The target was large ribosomal subunit protein uL10 from Planctomycetota.

Target sequence: MSKYLKGLLQGELERRFAEVSDFVVVDYKGITGNENNEMRGVLKEKGIALSVVKNSAMRRALATLGHEAGASLFLSGPCAVAYGGDSVVDVAREIADWAKKVPAVSLKAAYVDGETLDAAGAQALAKMPSRSELQGQVVQLAMSPGARLAGAVTGPGARLAGCLKSLIETLEKEAA

Starting minibinder sequence: GPLSFSDQIEILQIIYILYQYFKEKGNPKGLKEAKEAYELFKEVYKDYNKKMPVFFRIFDKQLQ

A model of the two together, with the target as the first chain:
């Protein structure tokens, strides 16, 4: 690719990501055209953009934008960048949900609040709390590993046990 | 003893659910307990896993 074309690609990424500080890096290798069209349509309805990037141009653009740490996320393999939505947590959640349906899609990394997250960190980001129906969350809480930990450990465990006891008391009052 | 990274994320989910539930029900005892649990958890685990500080910052924004 000519030096002129590389400069144009870098400039476009600089403009596109000028006001984007948080994003998710997505591996999409092997996605079919139909899968790609469906995914992008649903993401667009939720305000989430998914941009395929040339890694070297993205690394240079991020360095120019003051996000040099994020450039390390674009060293190998095909990368797409998901961003926008209500928050990067929501973006990560949507990509993780699509990865369940489309095996070609996976969370590769994330860049959040000036710090990089690897694939495991990006998956954890997708699991961060968001608004959902409380009734379902309360049931899931009763079955969670955290409930199991409440009595086993230092001060945080005891605090969680107290919170769970208060929850149980509240639910018993509502059932009466 | 230190919790796994996955367990730490699960605890943040639990604290958030409890906090929001007690806030919506108007239960000041539950709100206080959930907030205290979060602050103690953050103090204990701030240095044990380099990934957690960014998650604490994200979570703090979600409690606002």
């Amino acid at each position: 690719m000519s030096k002129y074309l590389k400069g144009l690609l870098q400039g476009e990424l600089e403009r596109r990501f000028a006001e984007v500080s948080d994003f998710v890096v997505v591996d999409y290798k092997g996605i079919t055209g139909n899968e790609n069209n469906e995914m992008r349509g649903v993401l667009k309805e939720k305000g989430i953009a998914l941009s395929v990037v040339k890694n070297s141009a993205m690394r240079r653009a991020l360095a120019t934008l003051g996000h040099e740490a994020g450039a390390s996320l674009f060293l190998s393999g095909p990368c797409a960048v998901a961003y926008g939505g209500d928050s990067v947590v929501d973006v990560a959640r949507e990509i993780a949900d699509w990865a369940k349906k489309v095996p070609a899609v996976s969370l590769k990394a994330a860049y959040v609040d000036g710090e990089t997250l690897d694939a495991a960190g990006a998956q954890a980001l997708a699991k961060m709390p968001s608004r959902s129906e409380l009734q379902g969350q309360v049931v899931q809480l009763a079955m969670s590993p955290g409930a199991r930990l409440a009595g086993a450990v230092t001060g945080p465990g005891a605090r969680l046990a107290g919170c769970l006891k208060s929850l149980i008391e509240t639910l018993e009052k509502e059932a009466a | 003893g230190p919790l796994s990274f996955s367990d730490q994320i699960e605890i943040l989910q639990i604290i958030y659910i409890l906090y929001q539930y007690f806030k919506e029900k108007g239960n000041p005892k539950g709100l206080k307990e959930a907030k205290e649990a979060y602050e103690l958890f953050k103090e204990v685990y701030k240095d044990y896993n380099k990934k957690m500080p960014v998650f604490f910052r994200i979570f703090d924004k979600q409690l606002q």

Every structure and binding outcome described here was computed, not measured.

Round 1 made F59->P and Q62->M in helix 3 of the starting binder, which had no reliable pose from which to read contacts. The pair weakened predicted binding to the target. The variant could not be placed reliably either. Proline tends to disrupt helices, which may have mattered, but its effect was not tested separately.

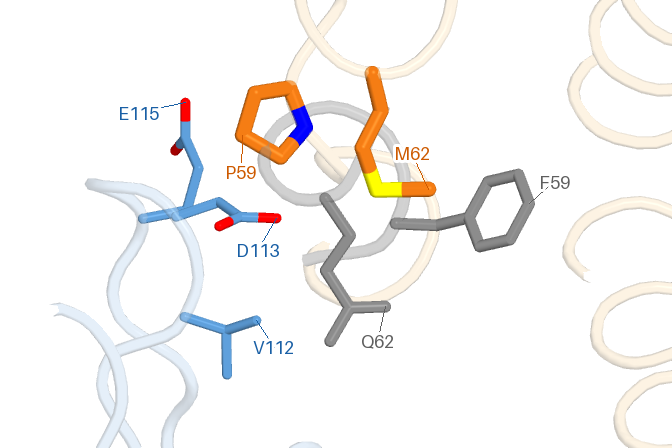
F59->P and Q62->M near target V112, D113 and E115, with the old binder laid onto the new pose, old side chains gray, new ones orange and target residues blue. Each close-up shows one of several predicted models, with close polar atoms joined by dashes; the text follows the consensus of the predictions, so the two can differ.

Round 2 returned to the start with F55->L and Q62->H, again at helix 3 positions with no known partners. This form of the binder was predicted to grip the target less tightly. Its placement remained uncertain, so no contacts could explain the decline.

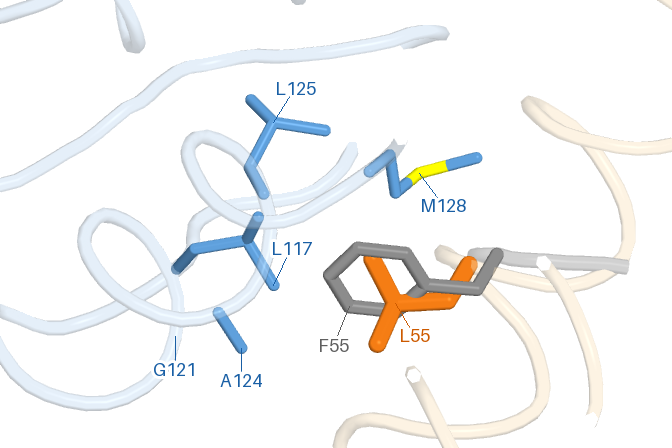
F55->L beside target L117, G121, A124, L125 and M128.

Round 3 combined Q13->K in helix 1 with P53->K and F59->Y in helix 3, still without a dependable picture of the old contacts. Binding was computed for the trio, which helped, and all three were carried forward. A defined pose emerged, with K13 against target P129, Y59 against target M128, and K53 lacking a steady partner. Removing proline may have stabilized helix 3, though no single mutation could be credited.

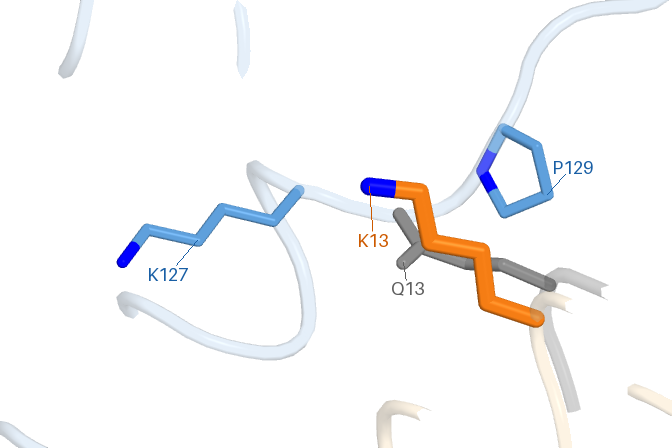
Q13->K beside target K127 and P129.

Round 4 tried A37->L and L40->E in helix 2, along with F55->I. On the target, A37 had touched R159, L40 had touched G155 and P156, and F55 had covered L117, A124, L125 and M128. The variant was expected to roughly equal the best design so far and was not kept. L37 reached target R159, L160 and C163, and E40 formed a salt bridge with that arginine, but I55 only grazed target G121 and A124. Gains on helix 2 may have offset losses on helix 3.

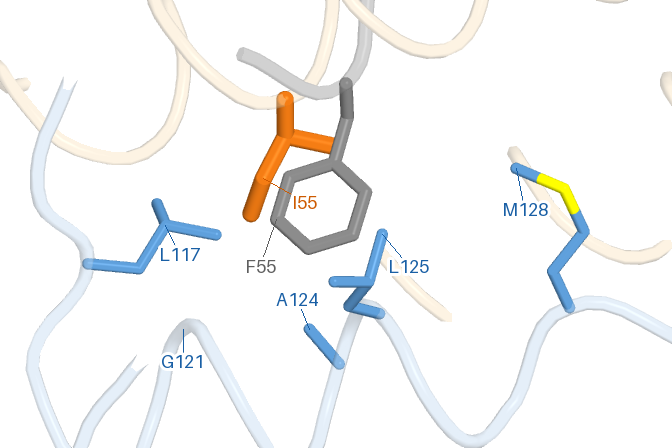
F55->I beside target L117, G121, A124, L125 and M128.

Round 5 made Y16->D in helix 1 and A37->Q in helix 2, replacing residues that lay against target P129 and R159, respectively. The mutations greatly weakened predicted binding, and the binder no longer settled into a reliable pose. Both put more polar groups at packing sites, and aspartate in particular was probably a poor substitute for an aromatic ring resting on proline.

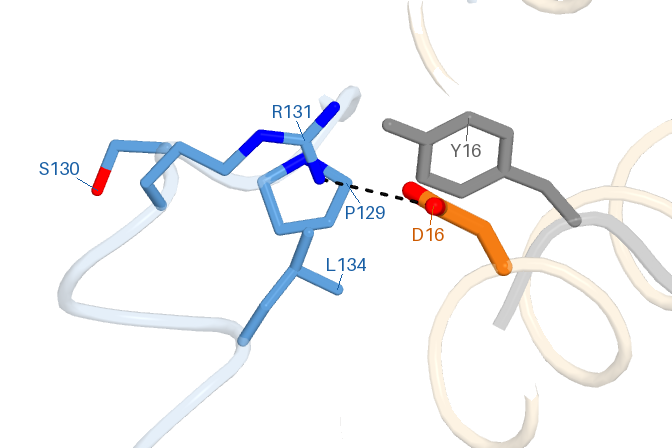
Y16->D beside target P129, S130, R131 and L134.

Round 6 paired E36->H in helix 2 with F55->S. E36 had formed a salt bridge with target R159, while F55 had covered the nonpolar patch around target L125. This form was predicted to hold the target far less tightly. No trustworthy pose remained. Losing a complementary charge and a hydrophobic side chain together was a plausible cause, with their shares unresolved.

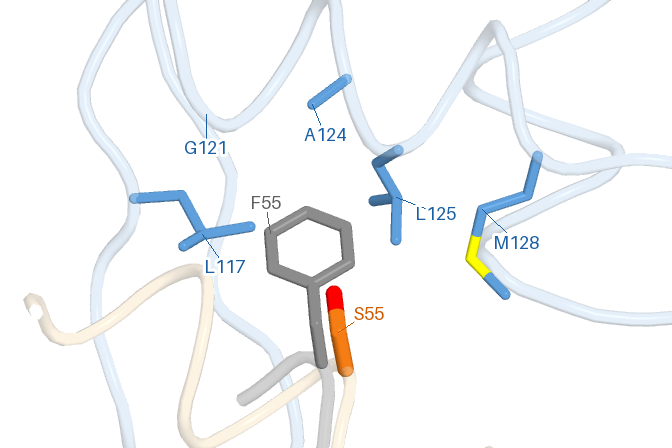
F55->S near target L117, G121, A124, L125 and M128, with the variant laid onto the earlier design's pose.

Round 7 made one mutation, F5->R, early in helix 1, where the ring had rested on target G121 and A124. In the calculation, it hurt binding badly and left the pose uncertain. Glycine and alanine present a shallow, uncharged surface, which likely suited a flat hydrophobic ring much better than a flexible, charged arginine.

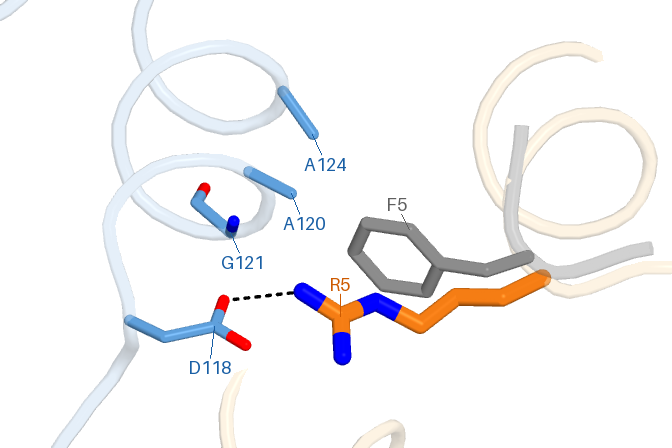
F5->R beside target D118, A120, G121 and A124.

Round 8 introduced A37->I and Q62->M. A37 had contacted target R159, and Q62 had just brushed target M128. Given these mutations, the variant was expected to fall short of the best design so far. M62 packed against target M128, but the binder shifted, bringing I37 to target L164 and L167 and taking Y21 off target L167 and T170. Isoleucine branches close to the backbone and may have fitted the original arrangement poorly.

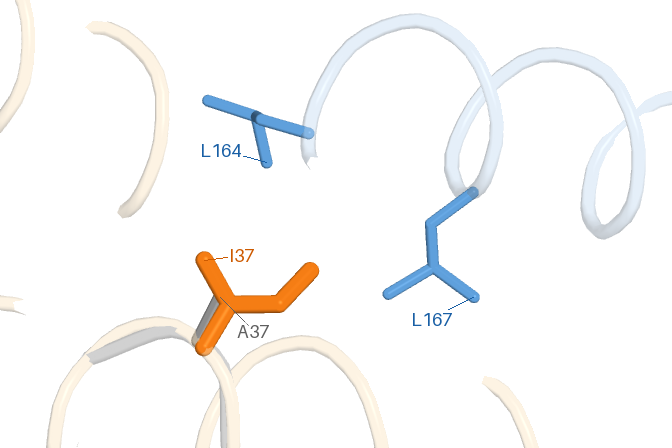
A37->I near target L164 and L167, with the old binder laid onto the new pose.

Round 9 tested K51->N in helix 3, where lysine had lain along target L117 and formed a salt bridge with target D118. The mutation strengthened predicted binding and was kept. N51 still touched target L117, added target G121 and hydrogen-bonded to target D118. A short, neutral amide apparently fitted better here, perhaps because a long lysine gives up more freedom of motion when it binds.

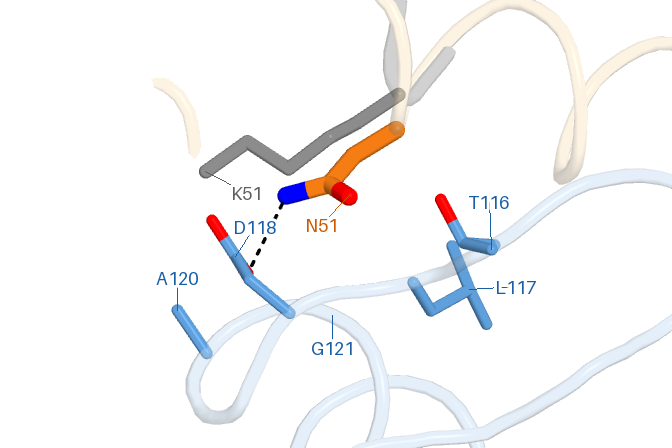
K51->N beside target T116, L117, D118, A120 and G121.

Round 10 enlarged two side chains with Y16->W and A37->L. Y16 had rested on target P129, and A37 now made only slight contact with target L160. The resulting binder was predicted to grip about as tightly as before and was not adopted. W16 spread over target P129, S130 and R131, and L37 met target R159, L160 and C163. Both sites seemed to have room, but touching more surface brought no clear benefit.

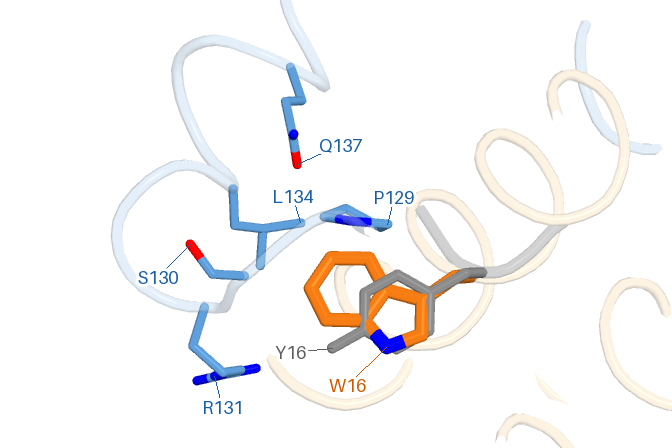
Y16->W beside target P129, S130, R131, L134 and Q137.

Round 11 made L40->R and F55->Y. L40 had leaned on target R159, and F55 had spanned target L117, G121, A124, L125 and M128. Binding was modelled for the pair, which hurt it. Y55 retained most of the packing and hydrogen-bonded to the target backbone at G121 and L125, while R40 placed its positive charge near target R159. Repulsion, or the cost of stripping water from the new hydroxyl, may have outweighed those bonds.

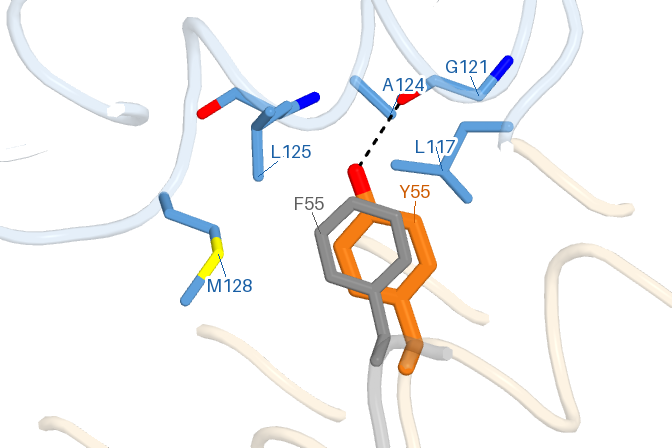
F55->Y beside target L117, G121, A124, L125 and M128.

Round 12 applied F55->L and Q62->H to the best design so far, in which F55 covered that same patch and Q62 scarcely reached target M128. The variant was expected to surpass that design in binding, and both mutations were retained. L55 made a narrower contact, on target L125, and H62 packed against target M128. Binder I58 also moved from target M128 to L125, suggesting a better overall fit for helix 3. The same pair had lost in round 2, so its value evidently depended on the mutations acquired in between.

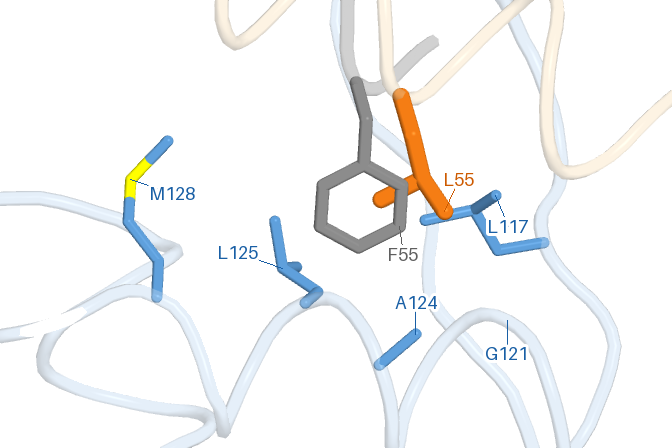
F55->L beside target L117, G121, A124, L125 and M128.

Round 13 combined I11->F and K13->F in helix 1 with E36->D. On the target, I11 had touched A150 and L160, K13 had touched P129, and E36 had both packed and paired its charge with R159. Together they sharply weakened predicted binding. F11 met target L149, P156 and L160, F13 met target P129 and Q137, and D36 kept the salt bridge but lost the packing. These contacts did not readily explain so large a drop, although the bulky rings may have fitted awkwardly.

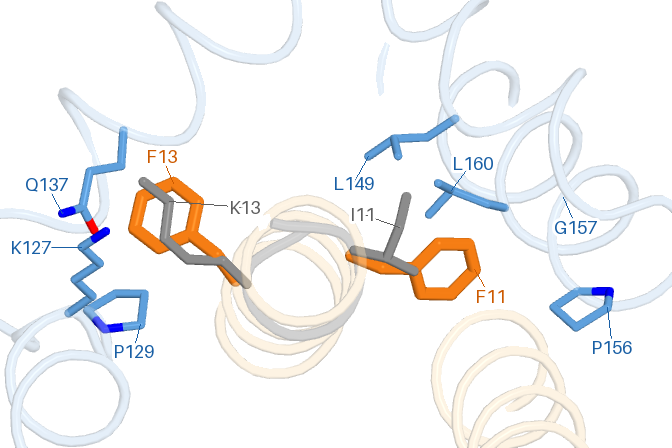
I11->F and K13->F among target K127, P129, Q137, L149, P156, G157 and L160.

Round 14 introduced L3->E in the opening loop and F22->E in helix 1. L3 had touched target V153, and F22 had lain against target S166 and L167. This form was predicted to grip the target much less tightly. E3 still reached target V153, but E22 lost the ring's packing and sat near the negative target E174. Binder L18 also came off target C163 and L164. Lost hydrophobic contact and charge repulsion probably both contributed.

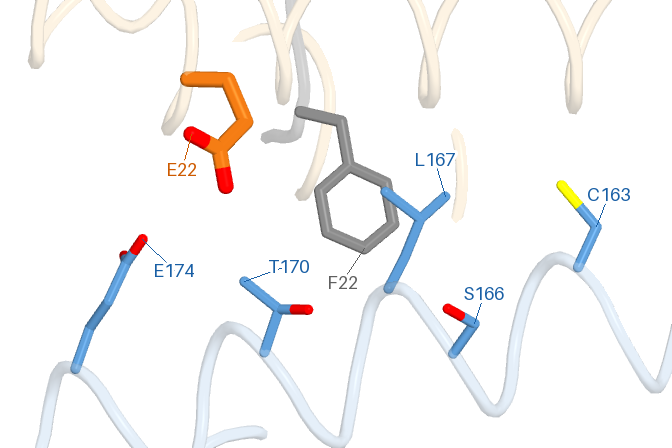
F22->E beside target C163, S166, L167, T170 and E174.

Round 15 tested Y59->M alone, at a helix 3 position that rested on target M128. The mutation hurt computed binding severely. M59 still touched that methionine, but the pose moved, separating binder I11, Y16 and I17 from target A150, M128 and P129, respectively. The rigid tyrosine may have held an orientation that a flexible side chain could not maintain.

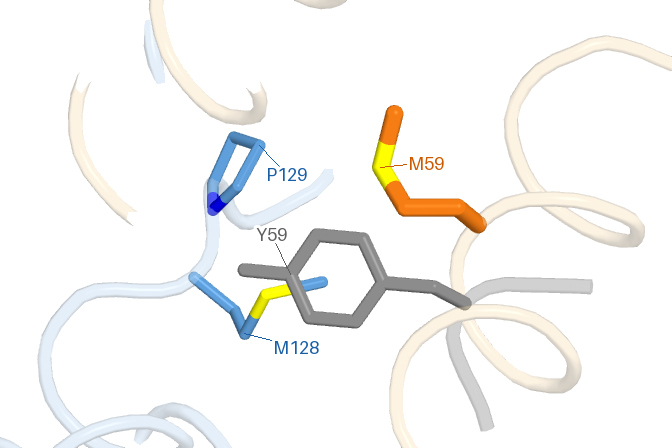
Y59->M beside target M128 and P129.

Round 16 made G30->D in helix 2 and R57->K in helix 3. G30 had lacked a consistent partner, while R57 had formed a salt bridge with target E115 and a hydrogen bond to the backbone of target D113. The variant was expected to outperform the best design so far and replaced it. D30 hydrogen-bonded to target S166, and binder E33 switched from that serine to a salt bridge with target R159. K57 kept only its salt bridge. The rearranged polar network was a plausible source of the gain, though neither mutation was tested alone.

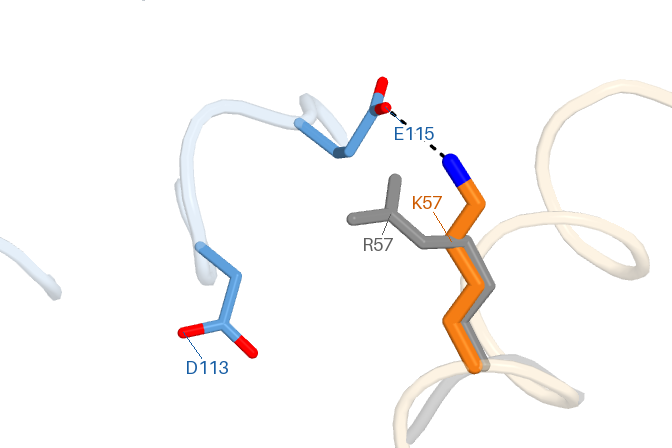
R57->K beside target D113 and E115.

Round 17 changed neighbors in helix 1 with Q20->N and Y21->F. Q20 had touched target L134, and Y21 had touched target V138, L167 and T170. The pair left predicted binding essentially unchanged and was set aside. Both new residues preserved those contacts and F21 added target L171, while binder K13 and I17 lost target P129. The ring at position 21 therefore seemed able to do its job without the hydroxyl.

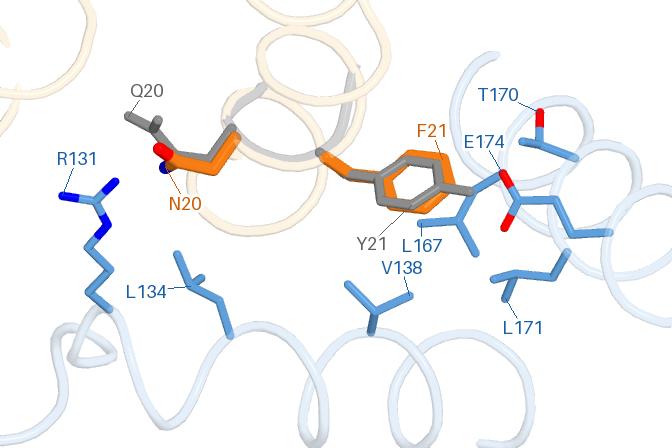
Y21->F and Q20->N among target R131, L134, V138, L167, T170, L171 and E174.

Round 18 made E10->D and L18->I, also in helix 1. E10 had lightly touched target K127, and L18 had nestled among target L141, C163, L164 and L167. This form was predicted to hold the target less tightly. D10 had no lasting contact, I18 lost target L167, and binder F22 lost target C163. Moving the branch point toward the backbone may have spoiled a close fit, although the shorter acid could also have contributed.

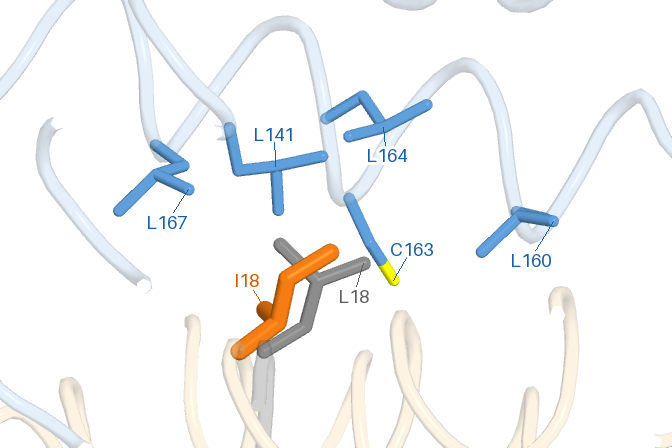
L18->I beside target L141, L160, C163, L164 and L167.

Round 19 paired I9->V in helix 1 with K61->R in helix 3. I9 had packed against target A124, and K61 had formed a salt bridge with target D113. Binding was computed for the two mutations, which hurt it. V9 kept its partner and R61 added a salt bridge to target D22, but binder I11, K13 and F41 lost target A150, P129 and P156, respectively. The extra charge pair apparently did not repay the packing lost elsewhere.

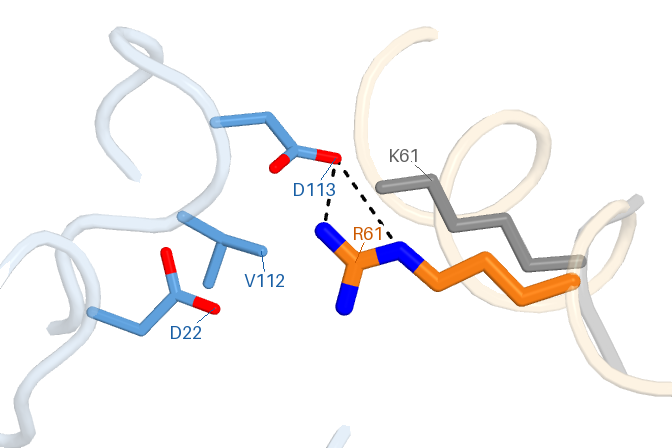
K61->R beside target D22, V112 and D113.

The best design overall came from round 16 and carried Q13->K, G30->D, K51->N, P53->K, F55->L, R57->K, F59->Y and Q62->H. It was predicted to bind far better than the start, with a confidently modelled interface.

Final sequence: GPLSFSDQIEILKIIYILYQYFKEKGNPKDLKEAKEAYELFKEVYKDYNKNMKVLFKIYDKHLQ

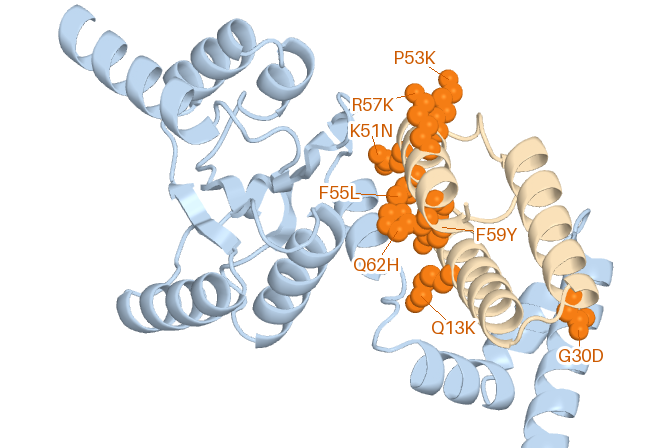
The whole final complex, with the target pale blue, the binder pale orange and side chains that differ from the start shown as orange spheres.

The predictions favored a broad hydrophobic face on the binder. On helix 1, I11, I14, I17 and L18 covered a surface including target V138, L141, A150 and L164, while aromatic rings at positions 5, 16, 21 and 22 met target A124, P129 and the region around L167. On helix 3, L55 and I58 lay against target L125, and Y59 and H62 against target M128. Single mutations gave the most direct support for F5 over arginine, Y59 over methionine and N51 over lysine.

Around that face, the predictions favored complementary polar groups: binder E33 and E36 for target R159, D30 for target S166, N51 for target D118, and lysines at 25, 57 and 61 for target E174, E115 and D113. They disfavored replacing packed rings with charged or small polar residues, placing like charges near target R159 or E174, and adding contacts at the expense of existing packing, though much of that evidence came from mutations made together.